Side-chain swaps in a minibinder against a bacterial HTH hxlR-type domain-containing protein

The starting design was a 67-residue minibinder that rested its second and third helices against its target, a bacterial HTH hxlR-type domain-containing protein. All structures and outcomes here were predicted computationally, and none was checked by experiment.

Target sequence: MATGKKDASCPVETTLKVIGGKWKVLIIHFLLEDTKRFGELAKCLGRISPKTLAQQLRELEEDGVIAREVFAQVPPKVEYTITSLGITLSPILHAMADWGTFLEARQEKTKRTSRNSSPAD

Starting design: SLDIEKVFSGYSKEFIKFAKQFYKEKDKMSAKEKREIAALGIKVHVPDLSEAEQEELLDEFLKLMAQ

Here is the predicted structure of the unmutated complex.
Amino acid sequence: MATGKKDASCPVETTLKVIGGKWKVLIIHFLLEDTKRFGELAKCLGRISPKTLAQQLRELEEDGVIAREVFAQVPPKVEYTITSLGITLSPILHAMADWGTFLEARQEKTKRTSRNSSPAD
Amino acid sequence: SLDIEKVFSGYSKEFIKFAKQFYKEKDKMSAKEKREIAALGIKVHVPDLSEAEQEELLDEFLKLMAQ
Repeated sequence: MATGKKDASCPVETTLKVIGGKWKVLIIHFLLEDTKRFGELAKCLGRISPKTLAQQLRELEEDGVIAREVFAQVPPKVEYTITSLGITLSPILHAMADWGTFLEARQEKTKRTSRNSSPAD
Repeated sequence: SLDIEKVFSGYSKEFIKFAKQFYKEKDKMSAKEKREIAALGIKVHVPDLSEAEQEELLDEFLKLMAQ
């Protein structure tokens, strides 16, 4: 759509402002599976610093994609849950996962063919 | 309380998950927000419906969520 000469923003760019970067899409992926605590998310994501994870979660919460719930107990339990708005991202994430799976399989096949051009079939 | 899984039993698991979370959040949303998010959810999770059918589902969905 080329009507926005004053606003050159593409709708895909709007989506990227919300889910852009490595971590936010992965966080959404895991929360689409189930509600999780901070430590569970950190474990799912691997090498992410606690400071970075907290910032990513804050931004997703501000954008309305996830909700943070604090349960009054000792010590307090904090859970992160995908919102109904966040669930609407699921088809996009499935398409991204499908495309990634295809590419990984293609790369694995190319790597094995290069390394051993004539396997025993 | 509304049994979302039974009401929408013929729909995809993803739409049922969307509906369950929407029901949980309904009192935290304005009427405008509810309509906008529900319309998006129907569009992306029930894409095989015509625009007219999506509008009918939207109206029924919001009516059910108001319970």

On binder helix 2, Phe18, Gln21 and Phe22 covered the target between Thr83 and Thr88. Hydrogen bonds flanked them, from Glu14 to target Ser90 and His94, Lys17 to the backbone of target Leu32, and Glu25 to target Ser84. On binder helix 3, Ile37, Leu40, Val44 and His45 lay along target Ser84, Ile87, Thr88 and Pro91. Each step altered the parent sequence, meaning the best binder up to that point.

1. The first step examined F18Y+L40S+H45N, which greatly diminished predicted binding. The original side chains had together covered target Ser84, Ile87, Thr88 and Pro91, whereas the variant could not be placed reliably. Added polarity probably suited this largely nonpolar patch poorly, though no single swap could be blamed.

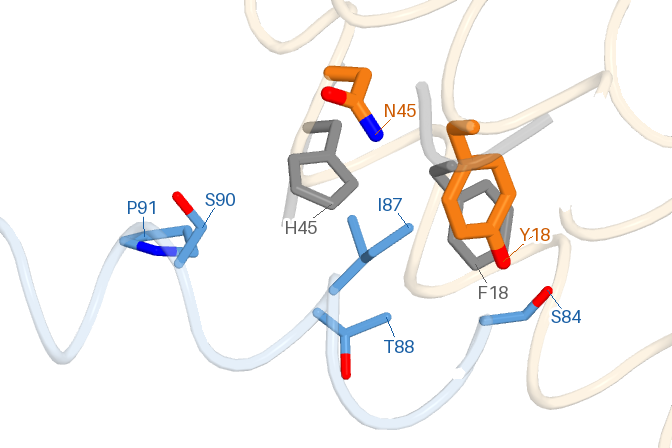
F18Y and H45N beside target Ser84, Ile87, Thr88 and Pro91, with old side chains gray, new ones orange and target residues blue. Throughout, dashed lines are the polar contacts of just the one model drawn; the description keeps to bonds found in a majority of the models.

2. Following E14H, the target was predicted to be bound less well than by the parent sequence. Glu14 had hydrogen-bonded to target Ser90 and His94, while histidine only grazed them and target Ile87. The ring apparently could not bridge the pair as the flexible glutamate had.

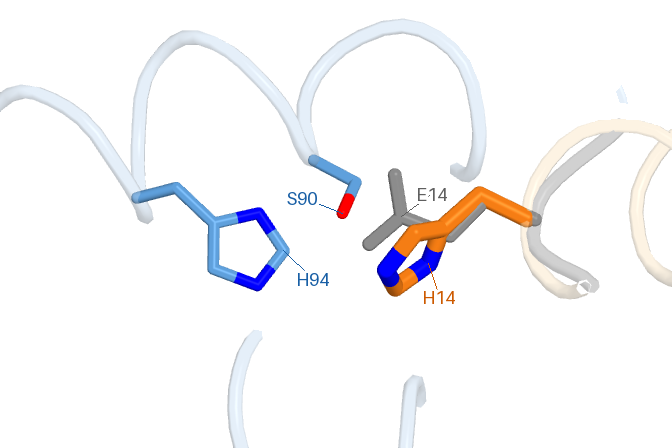
E14H with target Ser90 and His94.

3. F22D+I37M+V44Q appeared highly detrimental to modelled binding. Phe22 and Ile37 had rested on target Ser84, and Val44 on target Thr88 and Pro91. No dependable arrangement emerged afterwards, perhaps because a charge and an amide were costly to bury.

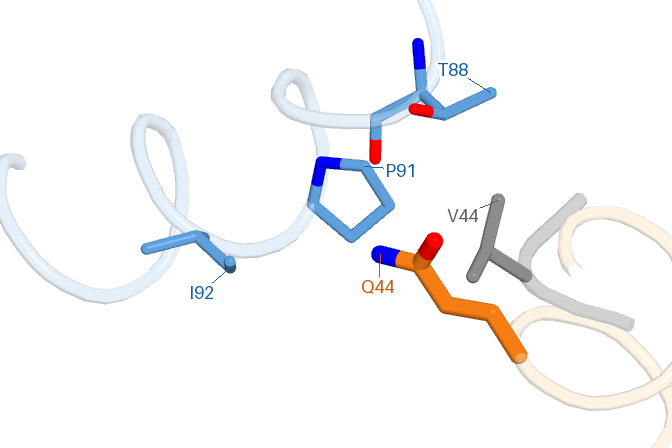
V44Q, overlaid on the parent's pose, with target Thr88, Pro91 and Ile92.

4. Next to the parent sequence, the F22Q+H45Y variant was predicted to bind about equally well, and it was not kept. Gln22 preserved the contact with target Ser84. Tyr45 still met target Ile87 and Pro91 and added a hydrogen bond to the Ile87 backbone. Losses elsewhere may have offset this, as Glu14 gave up its bond to target Ser90 and Val44 left target Thr88.

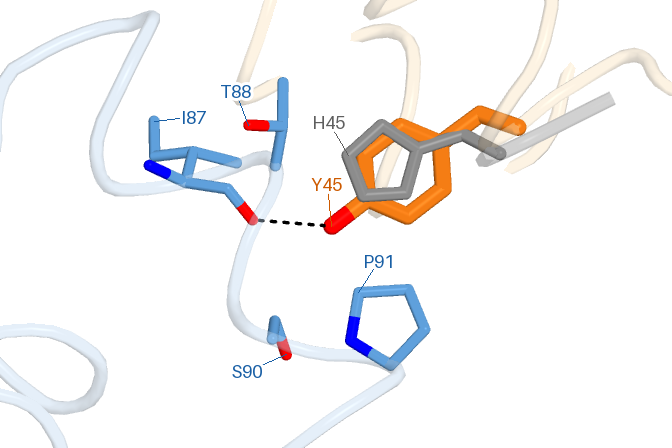
H45Y with target Ile87, Thr88, Ser90 and Pro91.

5. This step examined H45F, which enhanced predicted binding and was carried forward. Phenylalanine retained histidine's contacts with target Ile87 and Pro91 and also reached Thr88. A fully nonpolar ring likely matched these carbon-rich side chains better, even though Glu14 lost its bond to target Ser90.

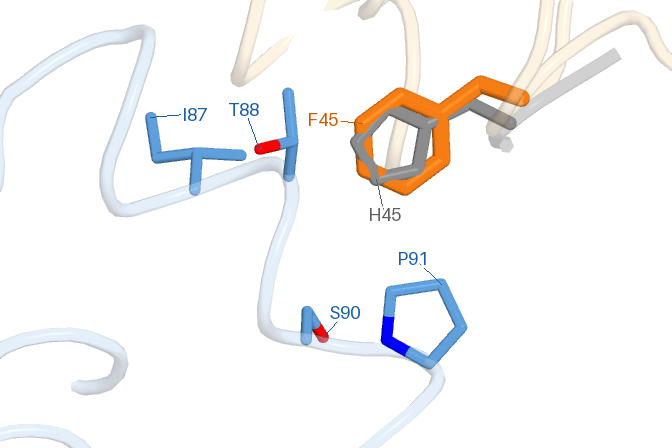
H45F with target Ile87, Thr88, Ser90 and Pro91.

6. Following K17W+E25T, computed binding fell far below that of the parent sequence. Trp17 lay against target Leu32, Ile82 and Ile87 but lacked lysine's hydrogen bond to the Leu32 backbone. Thr25 made no lasting contact, where glutamate had touched target Thr83 and bonded to both the backbone and side chain of Ser84. The new packing seemingly could not replace those bonds.

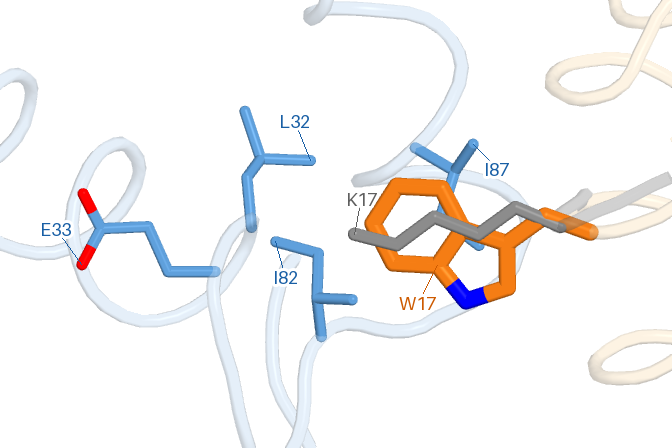
K17W with target Leu32, Glu33, Ile82 and Ile87.

7. Y23A+V46A appeared beneficial to predicted binding, and both swaps entered the parent sequence. Neither binder position, 23 in helix 2 or 46 in a loop, touched the target consistently before or after, so contacts did not explain the gain.

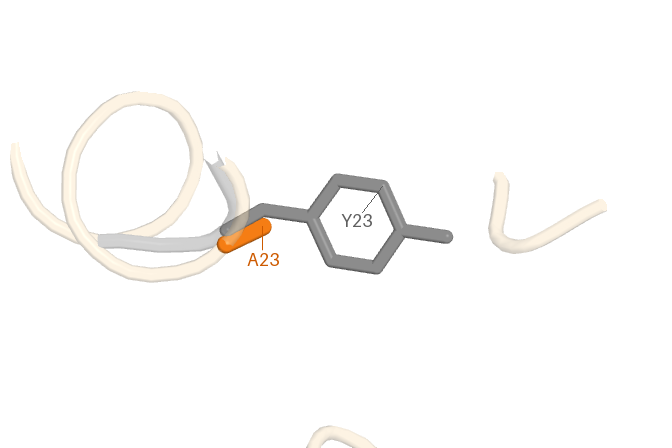
Y23A, with no target residue near enough to draw.

8. Next to the parent sequence, the E25Y variant was predicted to bind far worse. Tyrosine leaned on target Ala67 and Thr81 instead of bonding to Ser84, and binder Gln21 lost touch with target Thr83. This lone swap suggested that the carboxylate mattered, being well suited to accept hydrogen bonds from a backbone amide and a serine hydroxyl together.

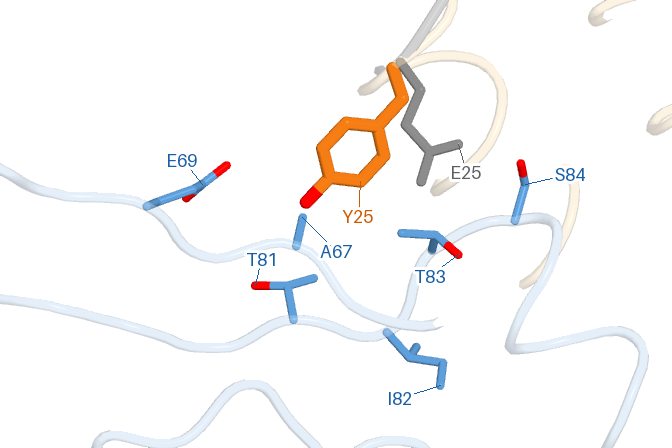
E25Y with target Ala67, Thr81, Thr83 and Ser84.

9. Here F18R+F22S was examined, and modelled binding dropped sharply. Both rings had pressed on target Ser84, and Phe18 also on target Thr88. The variant found no well-defined position, plausibly because a charged chain and a small polar one could not supply the same packing.

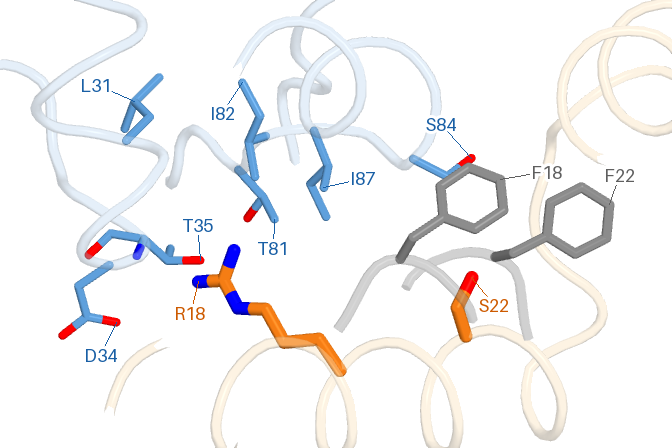
F18R+F22S, overlaid on the parent's pose, with target residues including Ile82, Ser84 and Ile87.

10. Following V44I+D48K+E56K, the target was predicted to be bound better than by the parent sequence, and all three swaps were kept. Ile44 sat on target Pro91 as valine had, while binder positions 48 (loop) and 56 (helix 4) still had no persistent target contact. A snugger fit or the more positive charge might have helped, but the unchanged contacts could not show which.

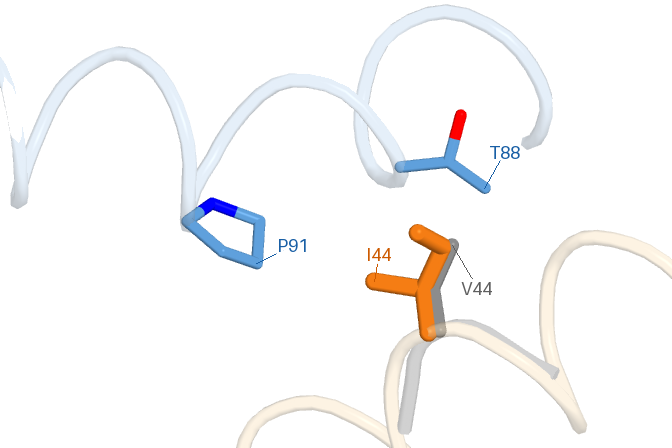
V44I with target Thr88 and Pro91.

11. F18T+Q21N appeared detrimental to computed binding. Thr18 touched target Ser84 and Ile87, where the ring had spanned Ser84 and Thr88. Asn21 stayed on target Ile87 and bonded to the Ile82 backbone, but lost Thr83 and Ser84. The shorter side chains probably filled the interface less completely.

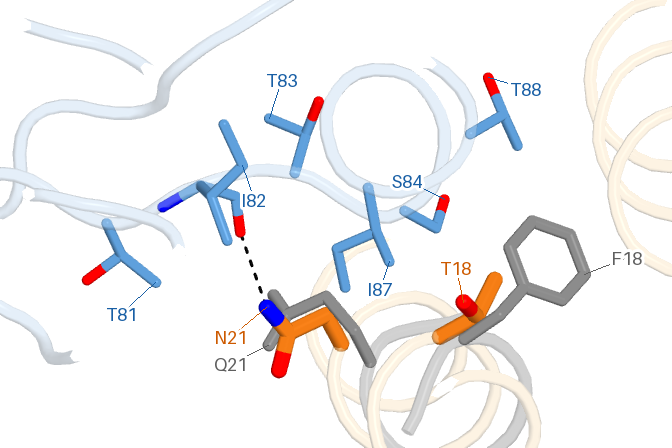
F18T+Q21N with target Ile82, Thr83, Ser84, Ile87 and Thr88.

12. Compared with the parent sequence, the E25I+I44L variant was expected to bind far worse. Glu25 had held target Ser84 and Ile44 had met target Pro91, but the variant's placement was uncertain. Isoleucine's inability to form side-chain hydrogen bonds was a likely cause, although I44L was not tested separately.

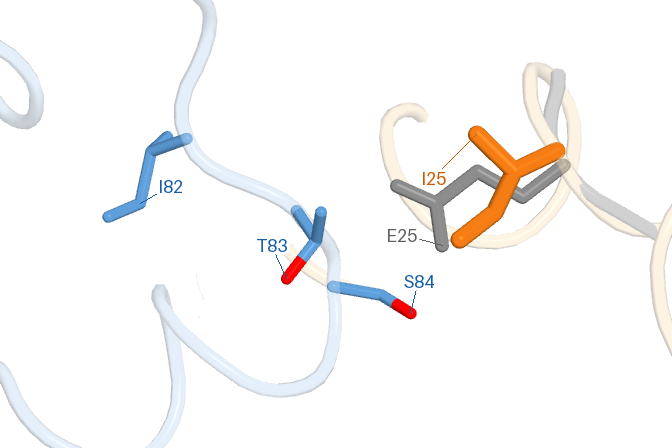
E25I, overlaid on the parent's pose, with target Ile82, Thr83 and Ser84.

13. This step examined F18S+E25R+F45I, which severely weakened predicted binding. It removed two rings that had covered target Ser84, Ile87, Thr88 and Pro91, and reversed the charge facing Ser84. No trustworthy complex resulted, and any of the swaps could have contributed.

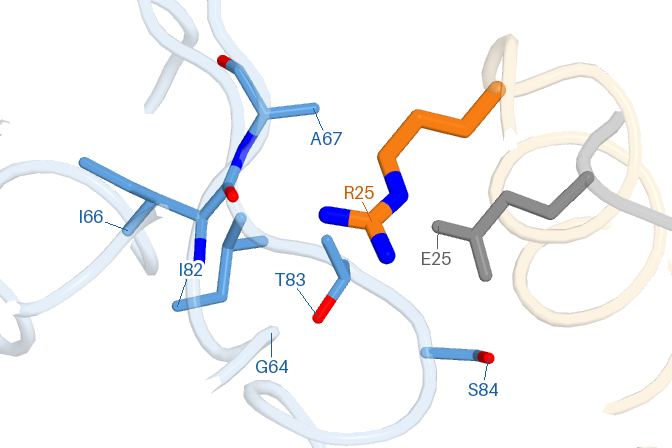
E25R, overlaid on the parent's pose, with target residues including Ala67, Thr83 and Ser84.

14. Following E25N, modelled binding was much poorer than for the parent sequence. Asparagine still bonded to the backbone of target Ser84, but lost the bond to its hydroxyl and the packing against Thr83 and Ser84. A new bond from binder Gln21 to the backbone of target Ile82 did not compensate. Glutamate's reach, charge or both seemed important.

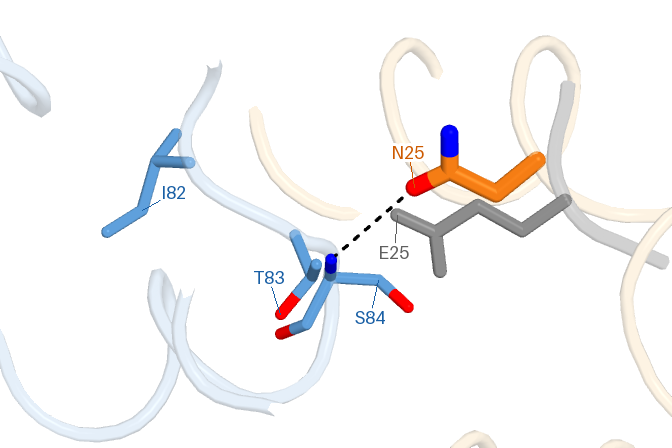
E25N with target Ile82, Thr83 and Ser84.

15. K17Q+E25A appeared harmful to predicted binding. Gln17 reproduced lysine's contacts with target Leu32 and Ile87, whereas Ala25 had no stable partner and binder Gln21 left target Thr83. That pointed to E25A, though the contacts did not explain why the loss was milder than with E25N.

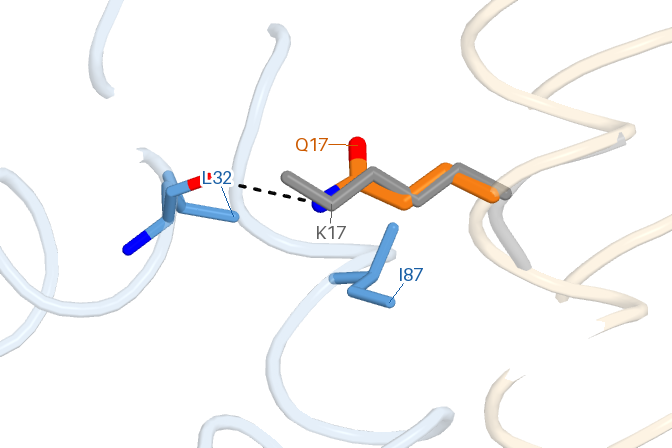
K17Q with target Leu32 and Ile87.

16. Next to the parent sequence, the K17E+E25I+L40E variant was computed to bind far worse, and it could not be positioned with confidence. Glu17 could not donate lysine's hydrogen bond to target Leu32, Ile25 offered no acceptor for target Ser84, and Glu40 put a charge where leucine had met target Thr88. Each was a plausible liability.

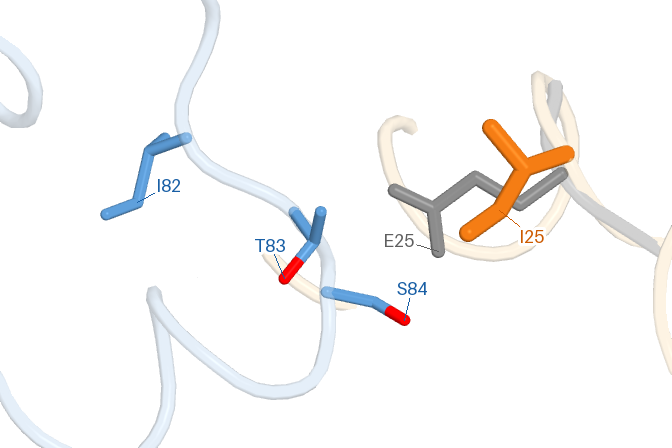
E25I, superposed on the parent's pose, beside target Ile82, Thr83 and Ser84.

17. Here L49M was examined, and predicted binding was essentially unaffected. Neither side chain at this binder loop position engaged the target steadily, and the parent sequence was retained.

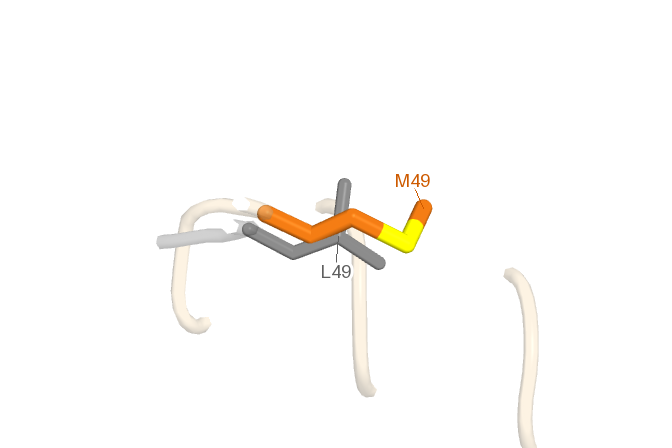
L49M, with no target residue close enough to show.

The best design came from step 10 and carried Y23A+V44I+H45F+V46A+D48K+E56K. It was predicted to bind far better than the starting design, with a confidently modelled interface.

Final design: SLDIEKVFSGYSKEFIKFAKQFAKEKDKMSAKEKREIAALGIKIFAPKLSEAEQEKLLDEFLKLMAQ

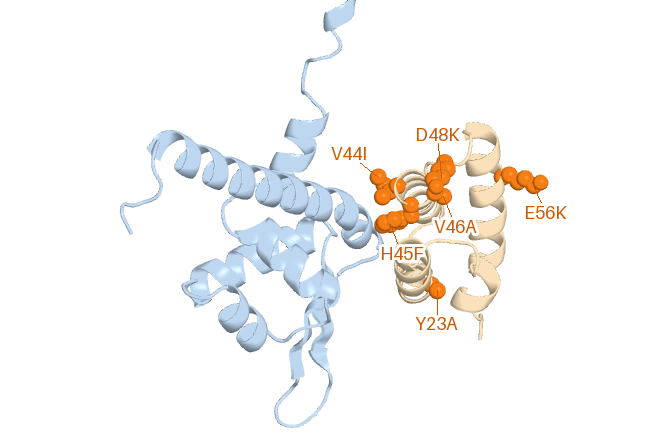
The final complex, with the target pale blue, the binder pale orange and side chains that differ from the start as orange spheres.

Against this target, the predictions favored glutamate at binder position 25, hydrogen-bonded to both the backbone and hydroxyl of target Ser84. Every variant that replaced it fared worse. They also favored phenylalanine over histidine at position 45, across target Ile87, Thr88 and Pro91. Binder Phe18, Phe22, Ile37, Leu40 and Ile44 completed the nonpolar face, with Gln21 reaching target Thr83, Ser84 and Ile87, and Lys17 donating a bond to the backbone of target Leu32. Glutamine preserved the contacts at positions 17 and 22, and binder Glu14 was no longer part of the final interface.

The predictions disfavored shrinking Phe18 or putting charged or small polar residues on the nonpolar face, although that evidence came from combined swaps. New contacts elsewhere never made up for losing the glutamate's hold on target Ser84.